# Mutating a minibinder against a Tannerella forsythia exonuclease

Our target was an exonuclease from Tannerella forsythia.

Target sequence: MKTEEVQKEGVIIALDVESDGLQGRIFAIGAVVYNQKGIEIGRYSRRTSSLLLLDGWTCENVLPAVEEIRSVDGWEALMFNFGRFYKYMCDLYDVRVLWHRGYLLEGFLFRQLVAIDAIDVSYIPYLPIEVASYLEIAGYPGDKLDNYLEFKGIKIEGEGVRHHPVYDSIAAYRAYESLKEELKPF

Starting minibinder: MRLRVRTEFQIIAEFDLDDLPASVRIGGRVVVNDSDEGDAEAFIAGLREALAEYFEPDEYEIVDLDAQ

Folding the sequences together gives this model.
Amino acid sequence: MKTEEVQKEGVIIALDVESDGLQGRIFAIGAVVYNQKGIEIGRYSRRTSSLLLLDGWTCENVLPAVEEIRSVDGWEALMFNFGRFYKYMCDLYDVRVLWHRGYLLEGFLFRQLVAIDAIDVSYIPYLPIEVASYLEIAGYPGDKLDNYLEFKGIKIEGEGVRHHPVYDSIAAYRAYESLKEELKPF
Amino acid sequence: MRLRVRTEFQIIAEFDLDDLPASVRIGGRVVVNDSDEGDAEAFIAGLREALAEYFEPDEYEIVDLDAQ
């Protein structure tokens, strides 16, 4: 019997989440989908409708950036809504997820999605692109994404500000593309 | 009549009702224009069914581009 798999186009989903500290629940998710030519072909942003119980730093530094994002009713609704978006993309494209220092929060997002059956375990990204590692290999501090972007003169215009998860997703992607070019053999 | 099928982030398809595409891909679903079924209504219903797998009703639309 012949088995034929349709070749799906490769895309990168740059992903960033906001949470109430490292132990709090994720309350905002942003993602931008890039094709192999670096062109944005999709995006996602949602937050929980309730932003109560955020710590003082989060309220002062993150809340203003995310208030305009379309809301859903609670954490579980956010997980299922993102899960459907992510499933849609994975069913349509050959997806690689990209993040900056996403081990604790973005990686945890996918484990939470599986735990509540928002996605099947087969959707977990096995080979995420960690921009912090690219920074370190290139000789830059892995935790200083903004410094790298400033050093390279890379500006993100018209996408909001720091701590907006779409802005931060774009920042990670732009740094990745610049680092790839910098690391190419001559 | 020219229709646009879209989500909040992507235009999935645009076509004239007089010149339906052979198929439209929505995520992992392929909605086929089966000429033996005979009409655009069945094709549009198939699109809505496929969209509903991935999106809430307010997250997509099929819009008549000629309507004002």

All structures here were computed rather than measured, and every effect on binding reflects how a prediction model scored the interface.

## The binder's strands

We began with Q10L and D19E, and this mutant was superior to the starting design by the score. The binder's Q10 had hydrogen-bonded to target Y88 and Y93, whereas leucine simply rested against Y88. Next door, binder F9 left target Y88 and M89, settled against Y44 and R46, and gained a backbone-to-backbone hydrogen bond with R43. Position 19 made no lasting contact either way, so the leucine seemed the likelier cause, although it was never tried alone. With both mutations, this became the template, the design to build on and compare against.

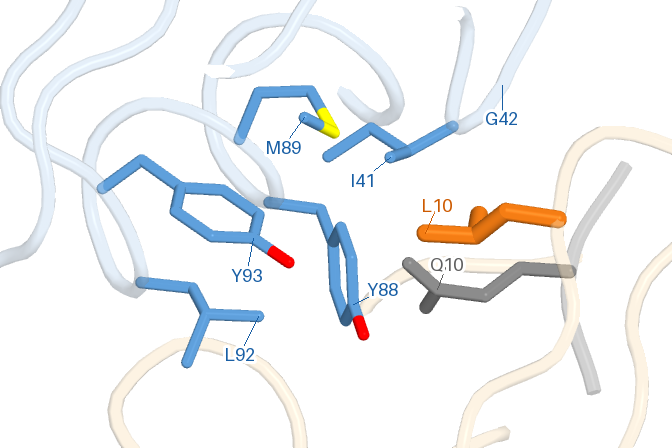
Q10L near target Y88, M89 and Y93, with the old side chain in gray, the new one in orange and target residues in blue. These views use one predicted model apiece and draw its polar contacts as dashes; a bond that most other predictions lack is treated as absent in the text.

Next came F15Y with V32P, a pair that the score judged inferior to the template. Both positions lay on binder strands, and neither held a contact with the target before or after. The interface contacts therefore offered no explanation.

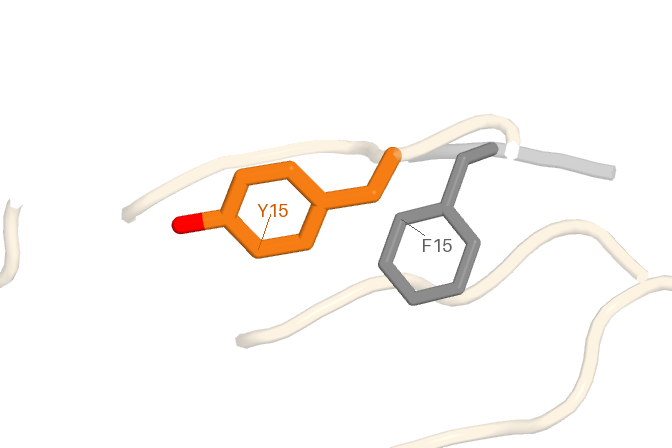
F15Y, with no target residue close enough to draw.

Combining F15Y, S23A and V32P gave a far inferior score. The only difference from the previous mutant was S23A, so the extra loss pointed to that mutation, at least in this background. Yet neither serine nor alanine engaged the target from that strand, and any effect was presumably indirect.

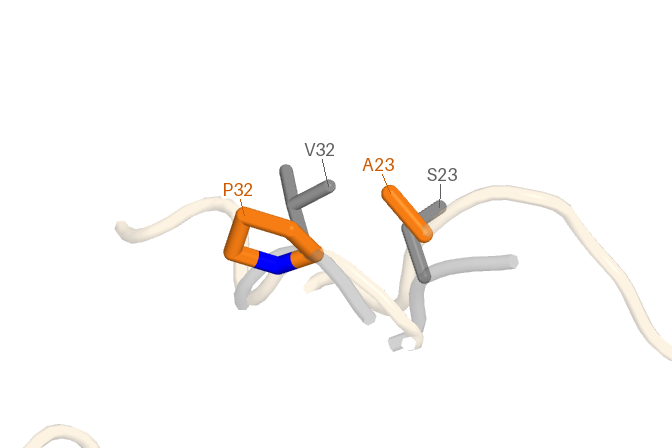
S23A and V32P, with no target residue within drawing range.

## The F9 loop and its neighbours

The mutant carrying F9A, I26P and G27E was far inferior by the score, and the model could not place it on the target with confidence. In the template, the binder's F9 ring had lain against target R43, Y44, R46 and F85, a surface too broad for alanine to cover. Binder I26 had only grazed target Y88, but proline might have disturbed its strand, while glutamate at 27 would have approached the target's acidic D91. Any of the three could have mattered.

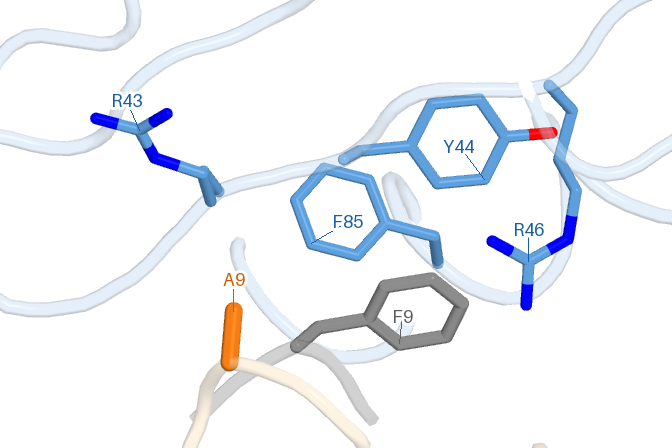
F9A beside target R43, Y44, R46 and F85.

With F9I, I26K and D58R, the score again came out far inferior, and the binding mode was uncertain. Isoleucine kept position 9 hydrophobic but lacked a flat ring. Meanwhile, the binder's D58 had formed a salt bridge with target R70, and arginine would have turned that attraction into repulsion. Lysine added a further positive charge at the rim, near target Y88.

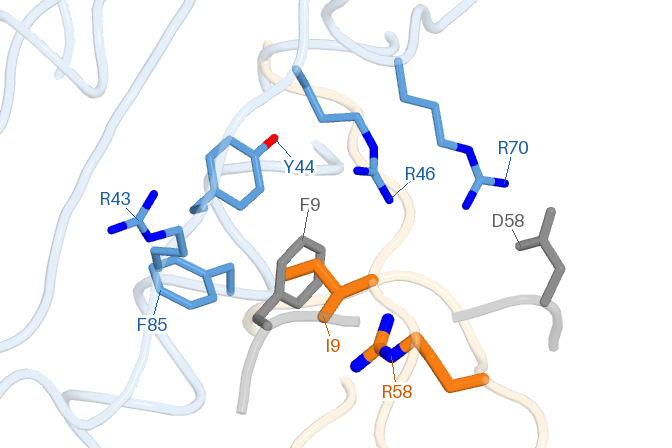
F9I and D58R laid onto the template's pose, near target R43, Y44, R46, R70 and F85.

Then we had I11E, F15Y and V32P, which proved superior by the score. None of these residues had a steady partner on the target, before or after, and the one change at the interface was that binder R25 eased away from target L92. Since F15Y and V32P had been inferior on their own, I11E made the difference in this background, for reasons the contacts did not reveal. All three were carried forward in the new template.

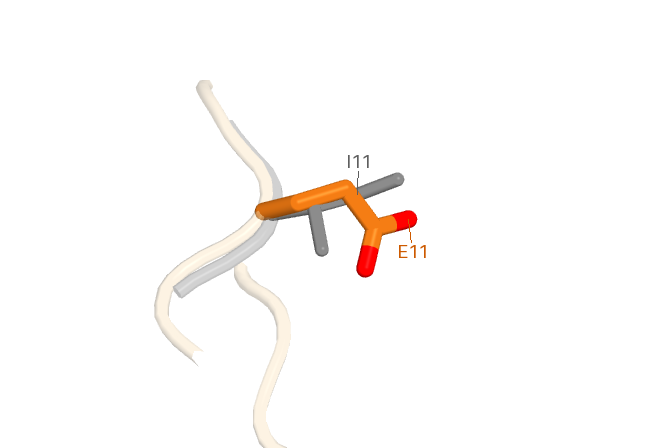
I11E, with no target residue near enough to appear.

## Around the target's Y88 helix

L10P, F55L and P57D together scored as far inferior to that template, with no dependable placement on the target. Binder L10 and F55 had both leaned on target Y88. Proline has no backbone NH and may have distorted the strand at 10, while leucine at 55 offered less surface than phenylalanine. P57 had no regular target contact, but replacing it could have loosened its loop.

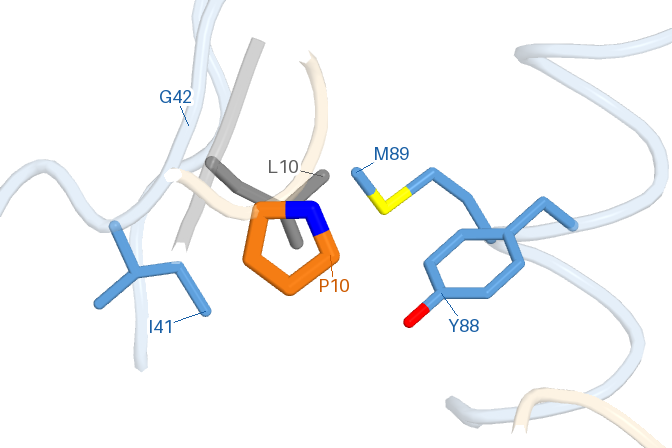
L10P facing target I41, G42, Y88 and M89.

The score also rated F9Y, G27M and G28R far inferior, and the model settled on no clear complex. Tyrosine added a hydroxyl to the ring that had lain by target Y44 and F85. The binder's two loop glycines had just brushed the target helix, G27 at Y88, D91 and L92, and G28 at D91. Arginine might in principle have paired with D91, but two long side chains may have been more than this loop could accommodate.

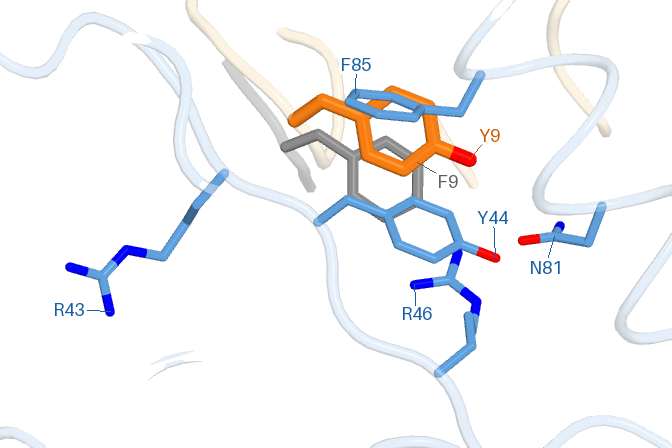
F9Y among target R43, Y44, R46, N81 and F85.

How about E8Q, F9Y and F55Y? By the score they were far inferior, leaving the binder's position in doubt. Its E8 had formed salt bridges with both target R46 and R70, and glutamine kept the shape without the charge. The two tyrosines brought hydroxyls to the ring contacts near target F85 and Y88. Each change was chemically modest, and their shares in the loss could not be separated.

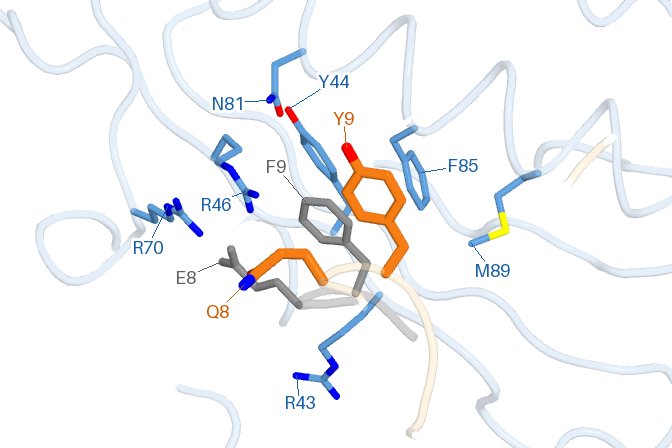
F9Y and E8Q, with target R43, Y44, R46, R70 and F85 nearby.

## The arginine patch and the helix rim

A double charge reversal, E8K with R25E, was far inferior by the score and produced no trustworthy pose. Lysine at 8 would have faced target R46 and R70, the two arginines that glutamate had bridged. Binder R25 had been only a marginal neighbour of target D91 and L92, but glutamate there would have set one acid near another. Repulsion was plausible at both sites.

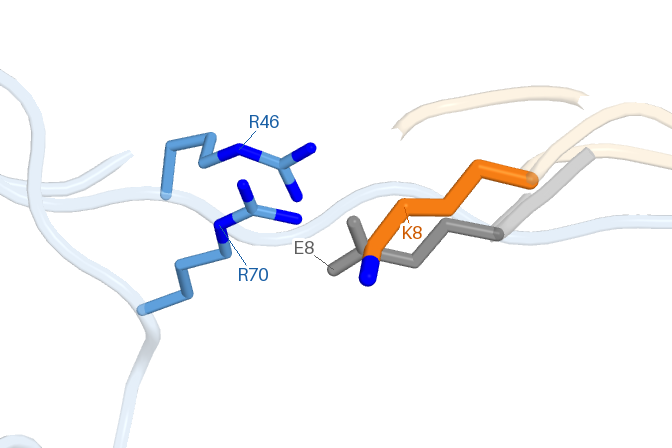
E8K opposite target R46 and R70.

G27W and G28Y made a mutant of far inferior score, which the model could not position reliably. Here only the glycine pair had changed, so the loss belonged to this binder loop. Large rings may have collided with target Y88, D91 and L92, which the glycines had merely skimmed. Alternatively, the loop may have needed backbone angles that glycine adopts most easily.

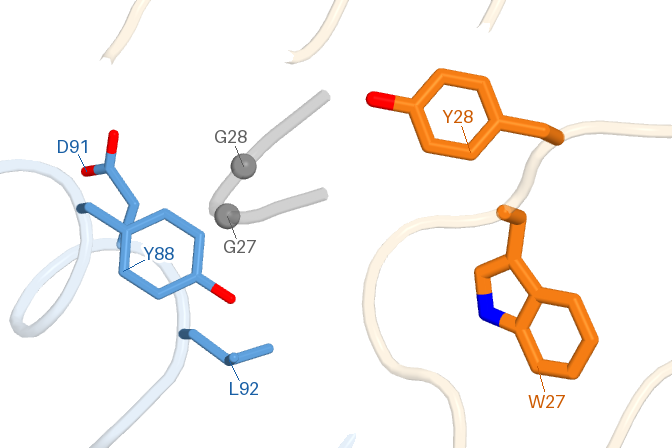
G27W and G28Y laid onto the template's pose, beside target Y88, D91 and L92.

For E8L, L10F and Y54V, the score's verdict was far inferior, with no convincing arrangement of the two chains. Y54, on the binder's helix, had nestled against target K87, Y88 and D91 and hydrogen-bonded to D91. Valine had neither the reach nor the hydroxyl for that. Leucine at 8 could not keep the salt bridges to target R46 and R70, and phenylalanine at 10 added bulk next to Y88.

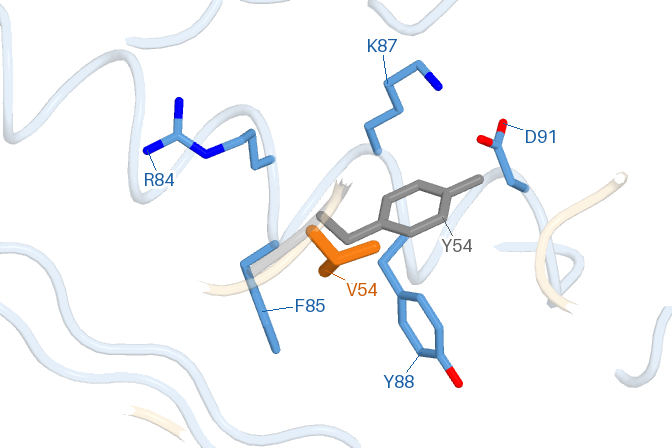
Y54V laid onto the template's pose, near target K87, Y88 and D91.

F9Y, E56Q and E59D were far inferior by the score as well, though this time there was a pose to inspect. Binder Y9 still touched target R43 and gained a hydrogen bond to S45, but the backbone bond to R43 was gone, along with the contacts to Y44, R46 and F85. Q56 lost the salt bridge to target R84. The shorter D59 paired with target R70, giving up R46 and a hydrogen bond to N81. Binder I12 also came away from target Y88. The new polar contacts apparently did not make up for all that.

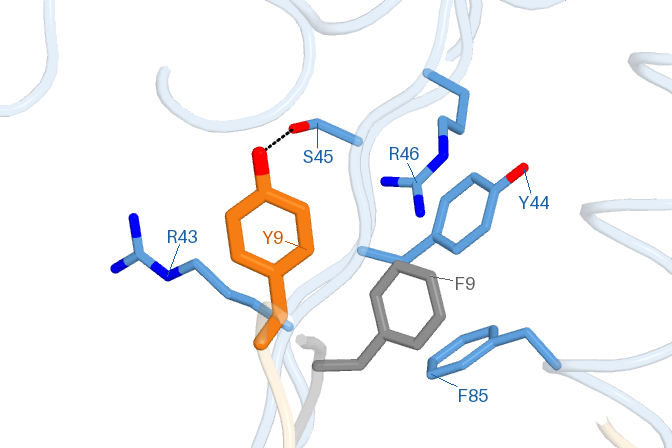
F9Y with target R43, Y44, S45, R46 and F85.

## The aromatic contacts and the glycine loop

The pairing of G27L and F55W yielded a far inferior score and an unresolved binding mode. Both mutations enlarged binder residues near target Y88, which G27 had grazed and F55 had pressed against. With L10, I12 and Y54 also gathered around that tyrosine, there may have been little room for more hydrophobic bulk.

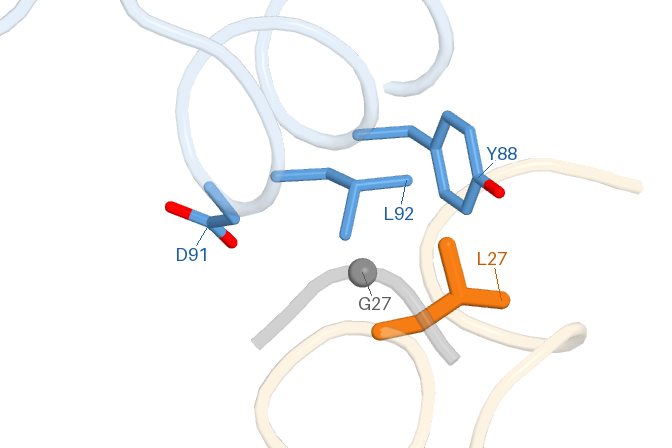
G27L laid onto the template's pose, next to target Y88, D91 and L92.

When F9E, L10Q and G28K were combined, the mutant was far inferior by the score, and no pose could be trusted. Glutamate at 9 might have been expected to suit target R43 and R46, but it removed the ring that had met Y44 and F85. Lysine replaced the glycine near target D91. Glutamine at 10, in place of leucine against Y88, had been compatible with a pose in the starting design, so it seemed unlikely to be the whole explanation.

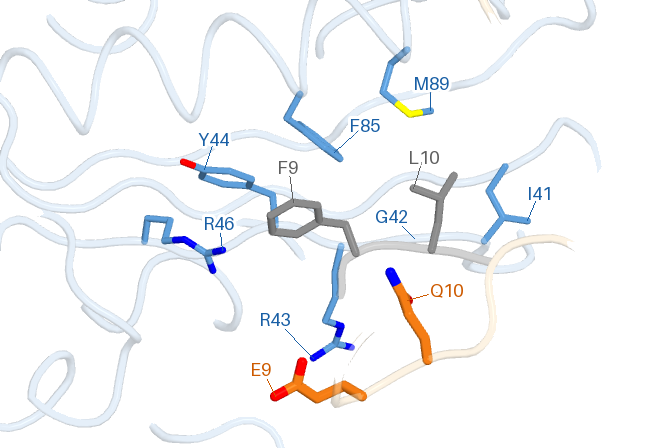
F9E and L10Q laid onto the template's pose, near target G42, R43, Y44, R46 and F85.

F9W, I12L and Y54F kept the side-chain classes much the same. The score was far inferior, and the model lost confidence in the placement. Tryptophan may have been too large for the F9 site by target Y44 and F85, while leucine changed the branching that I12 had presented to target Y88. Phenylalanine at 54 kept the ring but could not hydrogen-bond to target D91.

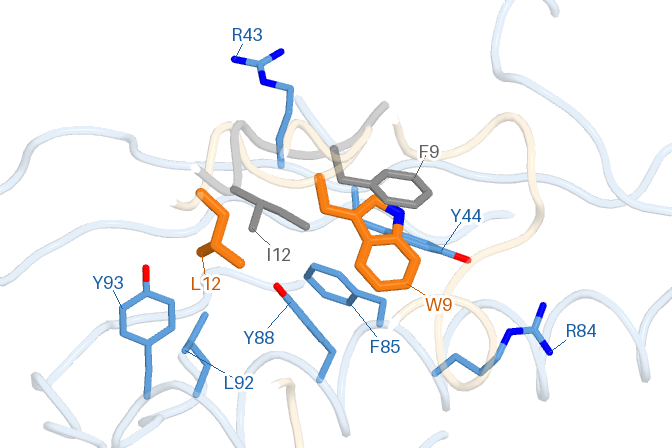
F9W and I12L, with target R43, Y44, F85, Y88 and L92.

The two adjacent mutations F9K and L10Y registered as far inferior by the score, without a well-defined complex. Lysine would have put a positive charge close to target R43 and R46 while giving up the aromatic contact. Tyrosine at 10 asked for more space than leucine had occupied against target Y88.

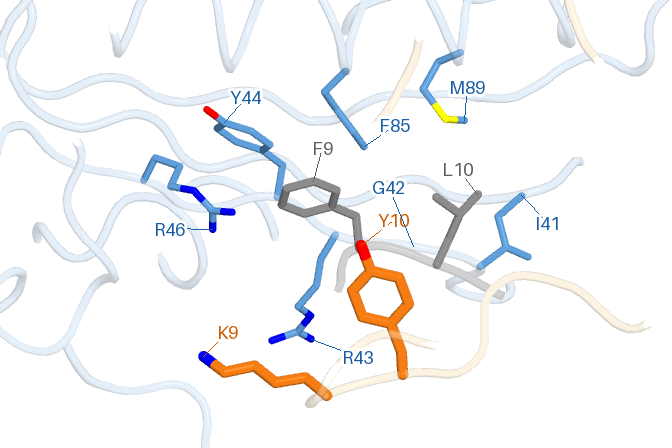
L10Y and F9K laid onto the template's pose, near target G42, R43, Y44, R46 and F85.

With G27D and E56D, the score was far inferior and the docking uncertain. Aspartate at 27 replaced a glycine with an acid near target D91. At 56 the charge survived, but a side chain one carbon shorter may have struggled to reach target R84, the glutamate's salt-bridge partner.

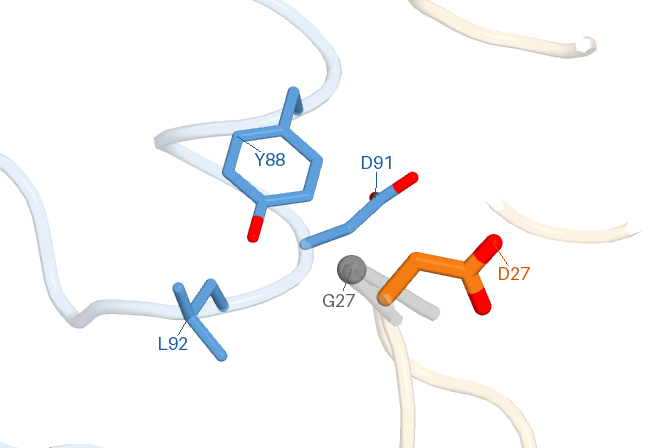
G27D alongside target Y88, D91 and L92.

## The interface as a whole

The best design was the template carrying Q10L, I11E, F15Y, D19E and V32P. It was far superior to the start by the score, and its interface was predicted with confidence.

Final sequence: MRLRVRTEFLEIAEYDLDELPASVRIGGRVVPNDSDEGDAEAFIAGLREALAEYFEPDEYEIVDLDAQ

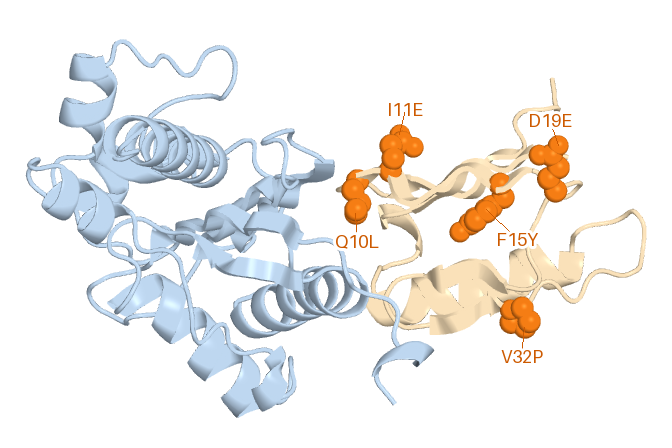
The final complex, with the target in pale blue, the binder in pale orange and the side chains that differ from the start as orange spheres.

So what did this target want? Because mutations came in groups, the lessons for single positions remained inferences. The predictions favored phenylalanine at binder position 9, lying against target R43, Y44, R46 and F85, with its backbone bonded to R43. Every mutant that replaced it, even with another aromatic, was far inferior. They also favored a hydrophobic cluster of binder L10, I12, Y54 and F55 around target Y88, with Y54 hydrogen-bonding to D91.

Around that core, the favored design met the target's basic residues with acids: binder E8 with R46 and R70, E56 with R84, D58 with R70, and E59 with R46 plus a hydrogen bond to N81. Binder E53 paired with target K87, though it also sat near the like-charged D91 and was never varied.

The predictions argued against neutralizing, reversing or shortening the acids that were varied, against proline in the contacting strand, and against extra bulk around target Y88. They favored keeping glycine at binder positions 27 and 28. Even positions away from the target shifted the score, so those were best judged in combination.